Tuning a nanobody against a Paenibacillus glutamate ligase domain-containing protein

The starting design is a 125-residue nanobody whose three CDR loops rest on a patch of helix, strand and loop in the target, a glutamate ligase domain-containing protein from Paenibacillus. All structures and binding outcomes here are computed, not measured.

Target, possibly one domain of the full protein: MTGYNDKHLVIGDMLELGDHEEEFHRVIGKNLDPDKINYIYTFGDLSYHIASEAIKRYPTGAVKTFKDKMGLANALNQAIKKNDVILLKASRGIQIDSIIPFLMK

Starting nanobody: QVQLVESGGGSVQAGGSLRLSCAASGTISDIFLMGWFRQAPGKEREGVAALIIPDGTTYYADSVKGRFTVSLDNAKNTVYLQMNSLKPEDTALYYCAAIKYGEAVNIFNPNYPYWGQGTQVTVSA

Modelled complex:
Amino acid sequence: MTGYNDKHLVIGDMLELGDHEEEFHRVIGKNLDPDKINYIYTFGDLSYHIASEAIKRYPTGAVKTFKDKMGLANALNQAIKKNDVILLKASRGIQIDSIIPFLMK
Amino acid sequence: QVQLVESGGGSVQAGGSLRLSCAASGTISDIFLMGWFRQAPGKEREGVAALIIPDGTTYYADSVKGRFTVSLDNAKNTVYLQMNSLKPEDTALYYCAAIKYGEAVNIFNPNYPYWGQGTQVTVSA
């Protein structure tokens, strides 16, 4: 990574994973590295398991959980700085990209 | 708004047990994490235990592992701290605290937005 940019991961539920949905989300959280992805925002009823594991390694203020898209969008608008990067990840049915029109208005 | 009320503090001799309660009221469906903190005279407030509400995951400070247990009674919206094998160094004012969805999550940093008034625990030699 070159230059000074914060990376924000917005991650929602990964659906249609069968009996291992909770474990899958926990594994994602266990593998998150605060030196590579600085801020974690989870959205949904499964993805908070990502946050539950990530807070074991992430510093104060770096992990937030959400259950509504407008709250998530508002938090991102308050946190994003020039040259920051936003990564959006979720199953297609979650439509996490629907928050994009509300960012940086 | 979330209100937290602690109870169950008191005096006990070393080796004894106490159970603290933290009853939550208000917009409690939005609570993601509840934590227990303590502050001895002249010391900084320190995290003791925490519980993630939706999945029941617990965290403990090293100084209390194996002696303290945090648990949740969903029907009563109450979190408990069972304190066993108490030592004089456990003497402190014990606080319950909460974090809601949308707020920054941390386990043992005392930057929680909601606090109770505290309940005193005194452990005599």

Residues are numbered sequentially along each chain, not by an antibody scheme. In CDR1, Ser29 and Asp30 engage the target's Lys67, while Phe32 lies against its Tyr48 and Thr65. CDR2 covers a helical face: Ile52, Pro54, Asp55 and Tyr59 meet the target's Tyr48, His49, Ser52 and Lys56, and Asp55 also forms a salt bridge with its Arg26. CDR3 follows the target from Thr60 to Lys67, with Gly102 and Val105 making backbone hydrogen bonds to the strand at Thr65 and Val63. Every swap below is in the nanobody.

Step 1. Is the Ala104Pro variant predicted to hold the target more tightly? Result: seemingly not; its grip stays similar. In CDR3, alanine touches the target's Gly61, and proline reaches Lys64 as well. However, the binder's Tyr59, Val105 and Asn109 each give up some packing, which may offset the gain. The starting design stays.

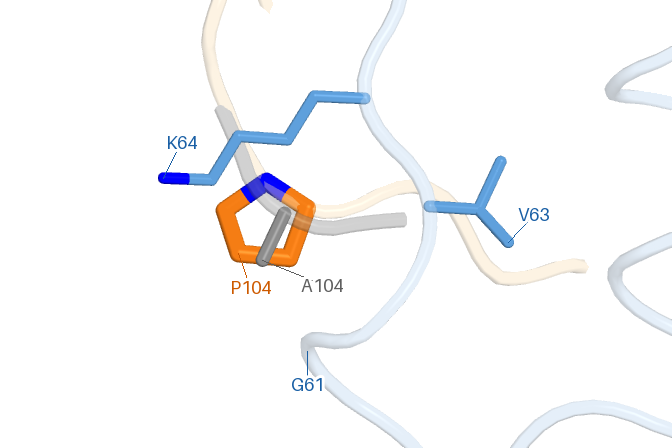
Ala104Pro beside the target's Gly61, Val63 and Lys64, with the old side chain gray, the new one orange and target residues blue. Here and below, any dashes link polar atoms that lie close in one sampled model; the text follows the consensus of the predictions, so the two can differ.

Step 2. Briefly, what does Tyr101Leu do to predicted binding? Result: it impairs it severely. This CDR3 tyrosine lies against the target's Thr65 and Lys67, and with leucine the nanobody can no longer be placed reliably. A broad aromatic ring probably covers the strand and the lysine's long side chain in a way leucine cannot. Tyrosine stays.

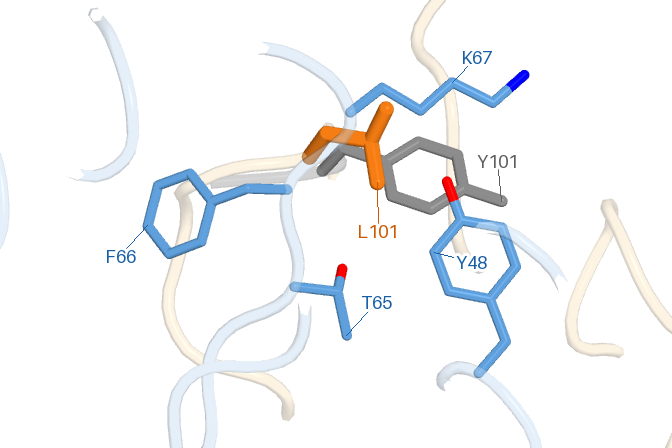
Tyr101Leu with the target's Tyr48, Thr65, Phe66 and Lys67.

Step 3. In what direction, if any, would Asn106Arg move predicted binding? Result: sharply downward. Asn106, in CDR3, rests against Thr60 in a target loop. The variant yields no trustworthy complex, so the cause is uncertain, but a long, charged arginine may not fit where a compact, neutral amide does. The swap is dropped.

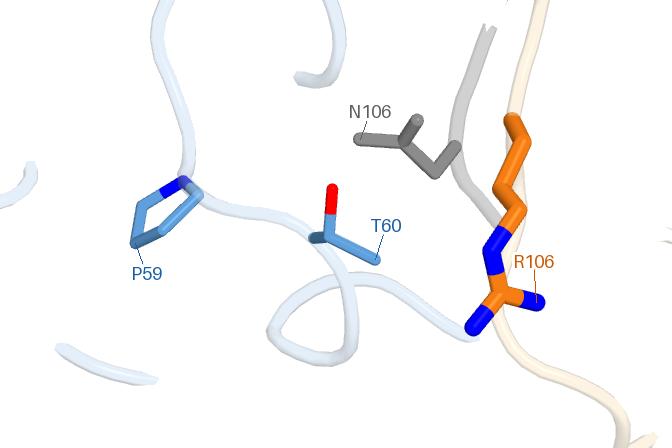
Asn106Arg next to the target's Pro59 and Thr60.

Step 4. Can the Ile107Lys variant be expected to out-bind the best design so far? Result: yes, it can. Lysine keeps this CDR3 position's contact with the target's Ile55, presumably through the hydrocarbon part of its side chain. Over in CDR2, Asp55 gains a hydrogen bond to the target's His49 and Thr57 gains one to its Arg26, while Ile52 leaves the target's Ser52. The benefit may come from this resettling, since the lysine itself finds no new partner. Lys107 is carried forward.

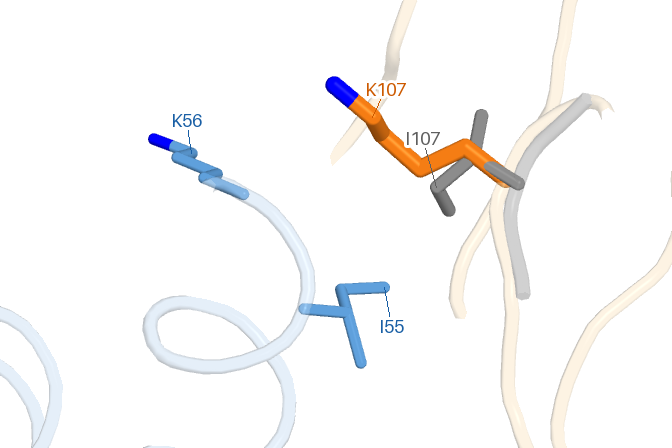
Ile107Lys beside the target's Ile55 and Lys56.

Step 5. Is Thr57Asp tolerated without loss of predicted affinity? Result: yes, with affinity about unchanged. The CDR2 threonine's hydrogen bond to the target's Arg26 becomes a salt bridge, but the new negative charge also sits near the target's Glu53. Attraction and repulsion may roughly cancel. The binder's Asp55 also loses its bond to His49, though it escapes the like charge of the target's Glu22. Thr57 stays.

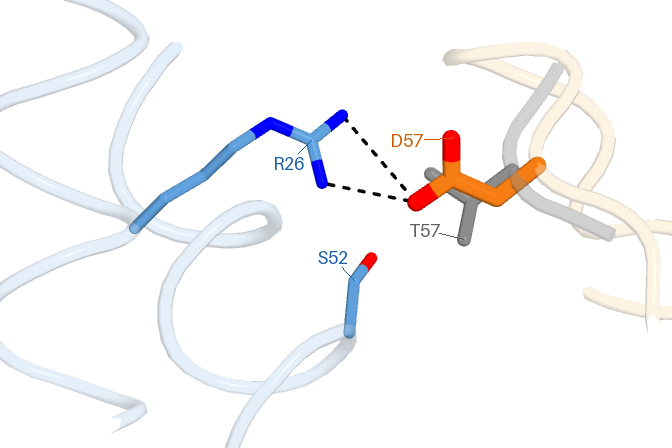
Thr57Asp with the target's Arg26 and Ser52.

Step 6. What are Thr57Leu and Asn109Lys together likely to do to binding? Result: likely diminish it greatly. Thr57 hydrogen-bonds to the target's Arg26, and Asn109, in CDR3, touches its Thr60. Leucine cannot make that side-chain bond, and lysine adds length and charge beside the loop. With no dependable model of the complex, either swap or both could be responsible. Neither is kept.

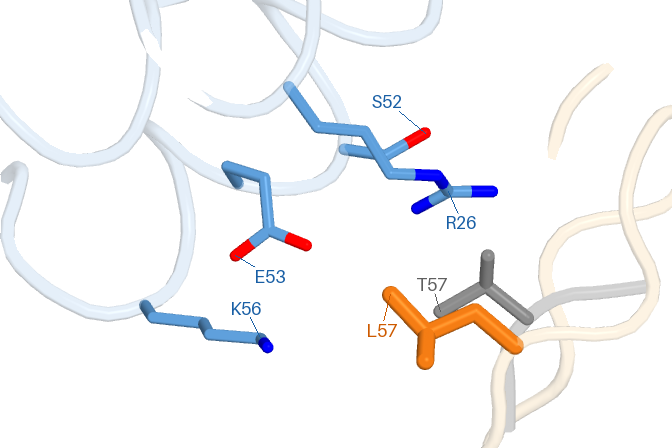
Thr57Leu among the target's Arg26, Ser52, Glu53 and Lys56.

Step 7. Does the Pro54Lys variant grip the target more tightly in the prediction? Result: seemingly yes, and by a wide margin. Proline at this CDR2 position touches the target's Tyr48. Lysine keeps that contact and extends to the target's Asp45, forming a salt bridge. The binder's Ile52 now meets Tyr48 and Ser52, and its Asp55 leaves His49 to hydrogen-bond with Tyr48. Lysine seems well suited here, with a hydrocarbon stem for the ring and a positive tip for the acid. Lys54 joins Lys107 in the best design so far.

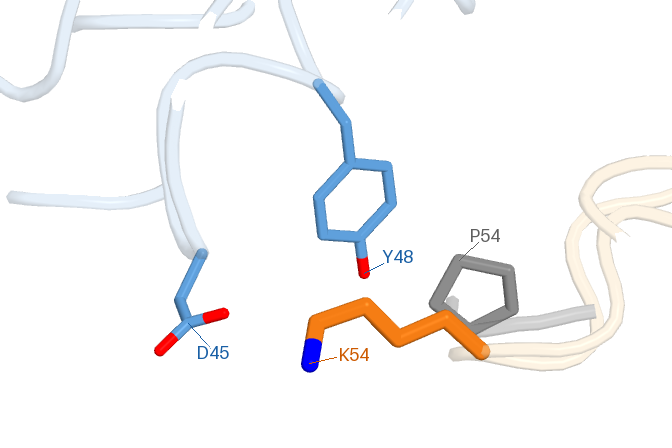
Pro54Lys with the target's Asp45 and Tyr48.

Step 8. In brief, how does Tyr59Gly affect computed binding? Result: it weakens it heavily. Tyr59, in CDR2, hydrogen-bonds to the backbone of the target's Ser52 and leans on its Ile55 and Lys56. Glycine has no side chain to do either job, which probably explains why no convincing complex emerges. The swap is discarded.

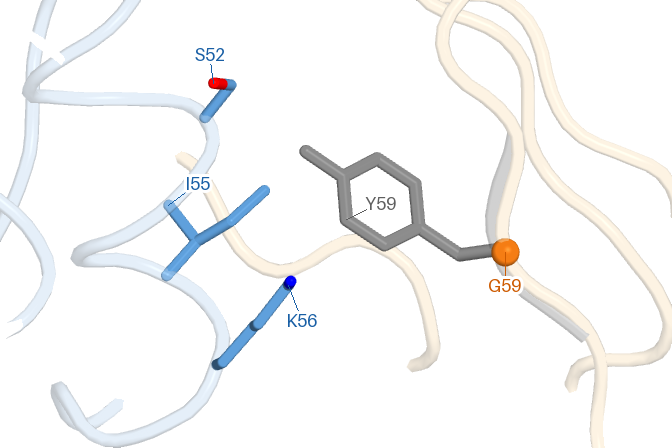
Tyr59Gly by the target's Ser52, Ile55 and Lys56.

Step 9. Which way, if at all, would Tyr59Arg shift predicted binding? Result: steeply downward. Arginine is large and can donate hydrogen bonds, yet the nanobody's placement becomes uncertain. It lacks tyrosine's aromatic ring and would bring a positive charge near the target's Lys56, so size alone appears insufficient. Tyr59 remains.

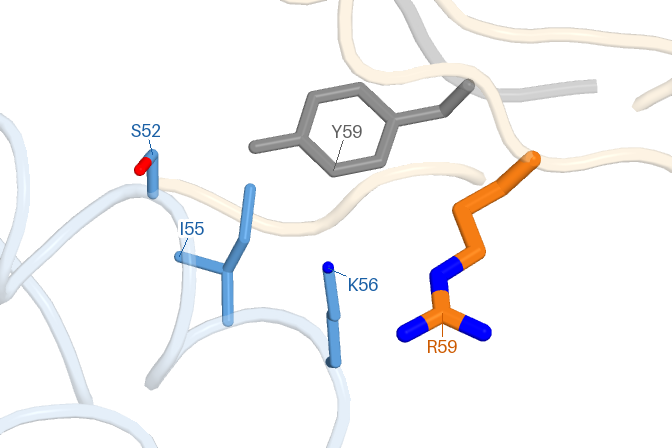
Tyr59Arg facing the target's Ser52, Ile55 and Lys56.

Step 10. Can the Tyr59Pro variant beat the best design so far on predicted binding? Result: no, it falls far short. Proline's small ring offers neither tyrosine's reach nor a hydroxyl for the target's Ser52 backbone, and it may distort the nanobody's own backbone. Again no reliable arrangement appears, and tyrosine is retained.

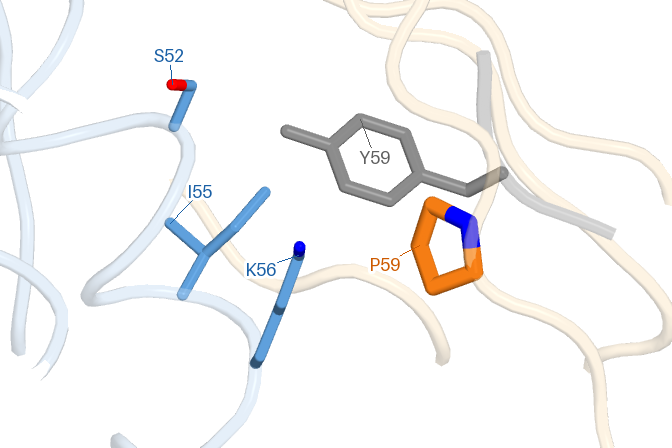
Tyr59Pro near the target's Ser52, Ile55 and Lys56.

Step 11. With Lys54 and Lys107 in place, is Ala104Pro tolerated without loss of modelled affinity? Result: yes, and affinity stays about level. As in step 1, proline adds the target's Lys64 to the existing contact with Gly61. Nothing is lost elsewhere this time, so the extra contact seems to be worth little by itself. Ala104 stays.

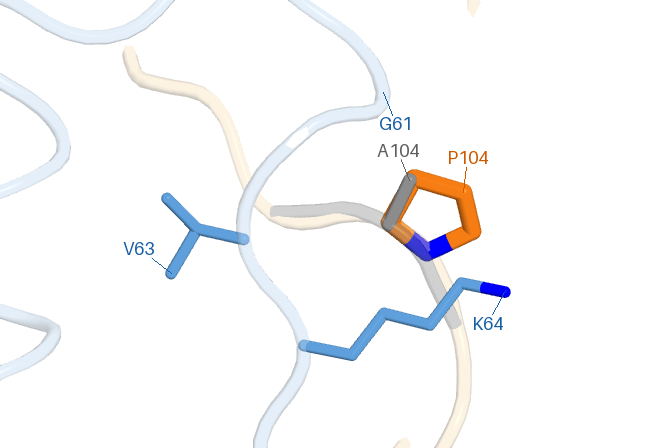
Ala104Pro alongside the target's Gly61, Val63 and Lys64.

Step 12. What is Asn109Thr likely to do to binding? Result: likely nothing much. Asparagine both touches and hydrogen-bonds to the target's Thr60, and threonine does the same. Either small polar side chain appears to serve beside this loop. The best design so far keeps Asn109.

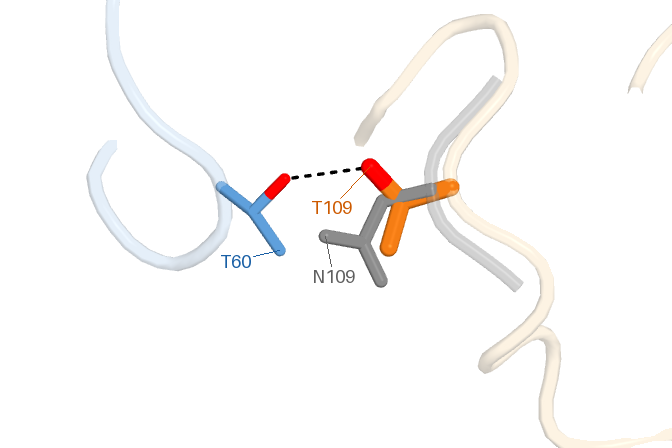
Asn109Thr next to the target's Thr60.

Step 13. Is a variant carrying both Ala104Pro and Val105Leu expected to hold on more tightly? Result: seemingly yes. Valine contacts the target's Ile55 and Val63, with a backbone hydrogen bond to Val63. Leucine keeps all of this, reaches Lys64 and Thr65, and gains a backbone bond to Gly61. Proline again touches Gly61 and Lys64, while the binder's Ile52 slips off Tyr48. Since proline alone changes little in step 11, the gain probably comes from the longer leucine filling the space between helix and strand, though it may need proline beside it. Both swaps are carried forward.

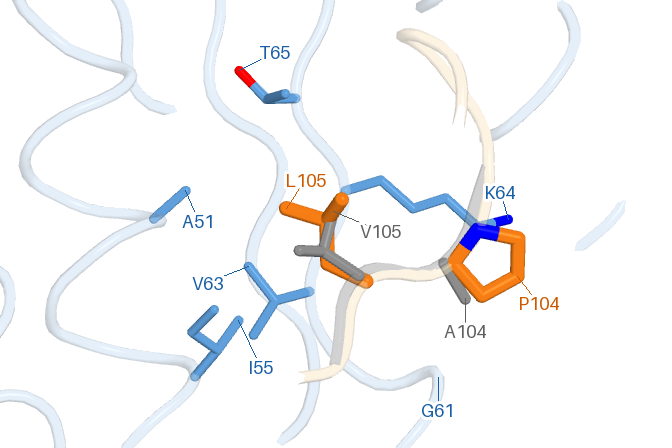
Val105Leu and Ala104Pro with the target's Ala51, Ile55, Gly61, Val63, Lys64 and Thr65.

Step 14. In short, what do Gly102Leu and Asn109Gly mean for predicted binding? Result: they impair it badly. Gly102 pairs its backbone with the target's Thr65, a close approach that a leucine side chain could obstruct. Glycine at 109 removes the side chain that meets the target's Thr60. The complex cannot be modelled with confidence, and the two effects cannot be separated. Both swaps are set aside.

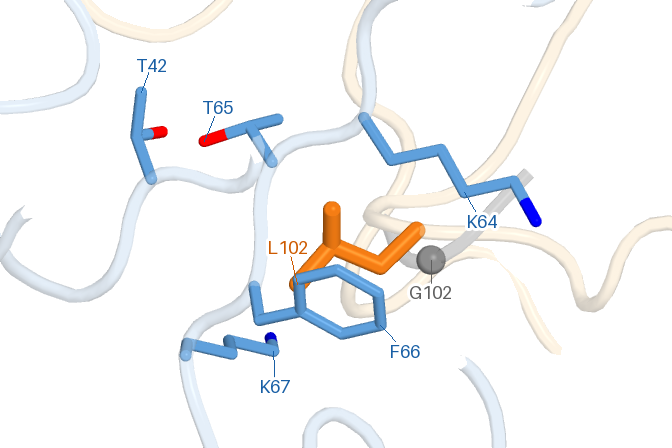
Gly102Leu near the target's Thr42, Lys64, Thr65, Phe66 and Lys67.

Step 15. In what direction, if any, would Tyr101Asn with Lys107Asp move computed binding? Result: far downward. Tyr101 by now spans the target's Thr65, Phe66 and Lys67, and Lys107 rests on its Ile55. Both replacements are short and polar, with little surface for such contacts, and no credible complex forms. Step 2 suggests that losing the tyrosine could be enough, so the aspartate's share is unknown. Neither is adopted.

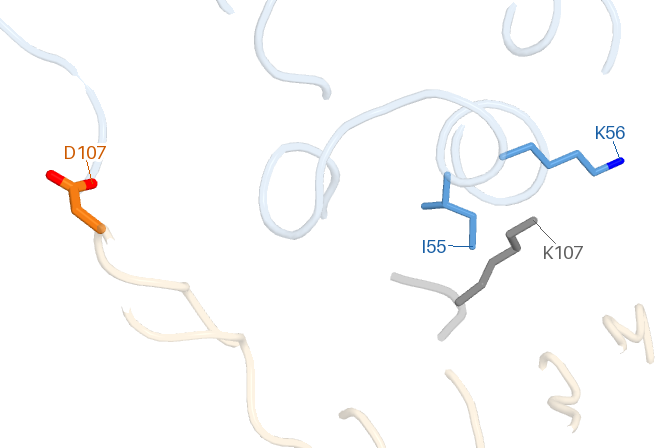
Lys107Asp beside the target's Ile55 and Lys56.

Step 16. Can a variant with Lys54Ile and Tyr59Asn be expected to out-bind the best design so far? Result: no, it falls well short. Isoleucine cannot form the salt bridge to the target's Asp45, and asparagine is probably too short to replace tyrosine against its Ser52, Ile55 and Lys56. The binding position is left unresolved. Both losses could matter, though other swaps of Tyr59 are very costly on their own. Lys54 and Tyr59 stay.

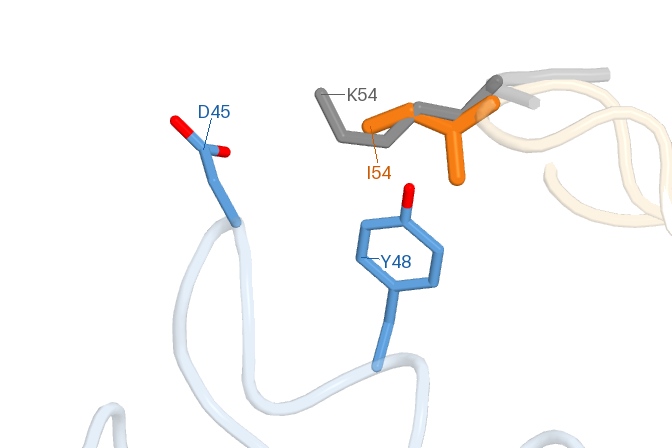
Lys54Ile with the target's Asp45 and Tyr48.

Step 17. Is Asp55Leu tolerated without loss of predicted affinity? Result: yes, with affinity much the same. This CDR2 aspartate forms a salt bridge with the target's Arg26 and both touches and hydrogen-bonds to its Tyr48. Leucine gives up the polar bonds but lies against Tyr48 and His49. The binder's Tyr101 also reaches Tyr48, while its Leu105 withdraws from Lys64 and Thr65. Hydrophobic contact may make up for the lost bonds. Asp55 is retained.

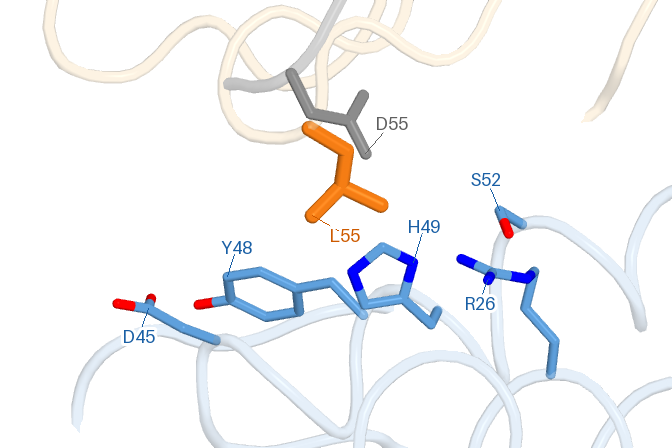
Asp55Leu among the target's Arg26, Asp45, Tyr48, His49 and Ser52.

The best design overall comes from step 13 and carries Pro54Lys, Ala104Pro, Val105Leu and Ile107Lys. Its interface is modelled with confidence, and it is predicted to bind far better than the starting design.

Final nanobody: QVQLVESGGGSVQAGGSLRLSCAASGTISDIFLMGWFRQAPGKEREGVAALIIKDGTTYYADSVKGRFTVSLDNAKNTVYLQMNSLKPEDTALYYCAAIKYGEPLNKFNPNYPYWGQGTQVTVSA

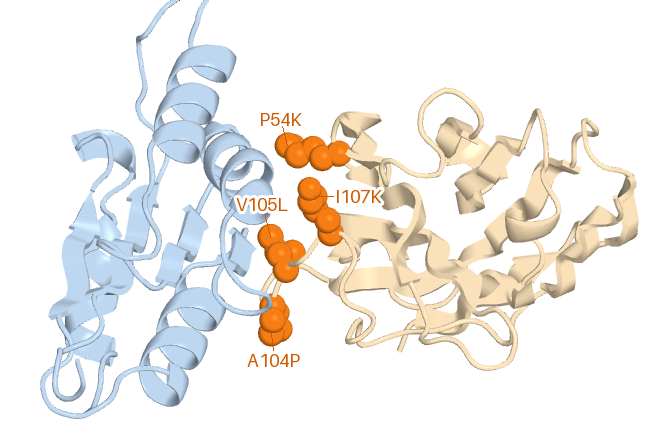
The whole final complex, with the target pale blue, the nanobody pale orange and the side chains that differ from the start as orange spheres.

What does this target want from a binder? On its helical face, the predictions favor lysine at binder position 54, running past the target's Tyr48 to Asp45, and tyrosine at 59, bonding to the Ser52 backbone while covering Ile55 and Lys56. Along the strand, they favor tyrosine at 101 and leucine at 105, the latter tested only with proline at 104. Lysine is preferred to isoleucine at 107, perhaps for indirect reasons. Gly102 and its backbone pairing seem worth preserving, although it is changed only alongside another swap. The CDR1 contacts persist but are untested.

There is more freedom elsewhere: aspartate or leucine at 55, threonine or aspartate at 57, and asparagine or threonine at 109 give similar predicted binding. The predictions argue against replacing either tyrosine or placing arginine at 106 beside the target's Thr60. They also suggest checking a new charge's neighbors, since a salt bridge to the target's Arg26 from position 57, close to Glu53, brings no computed gain.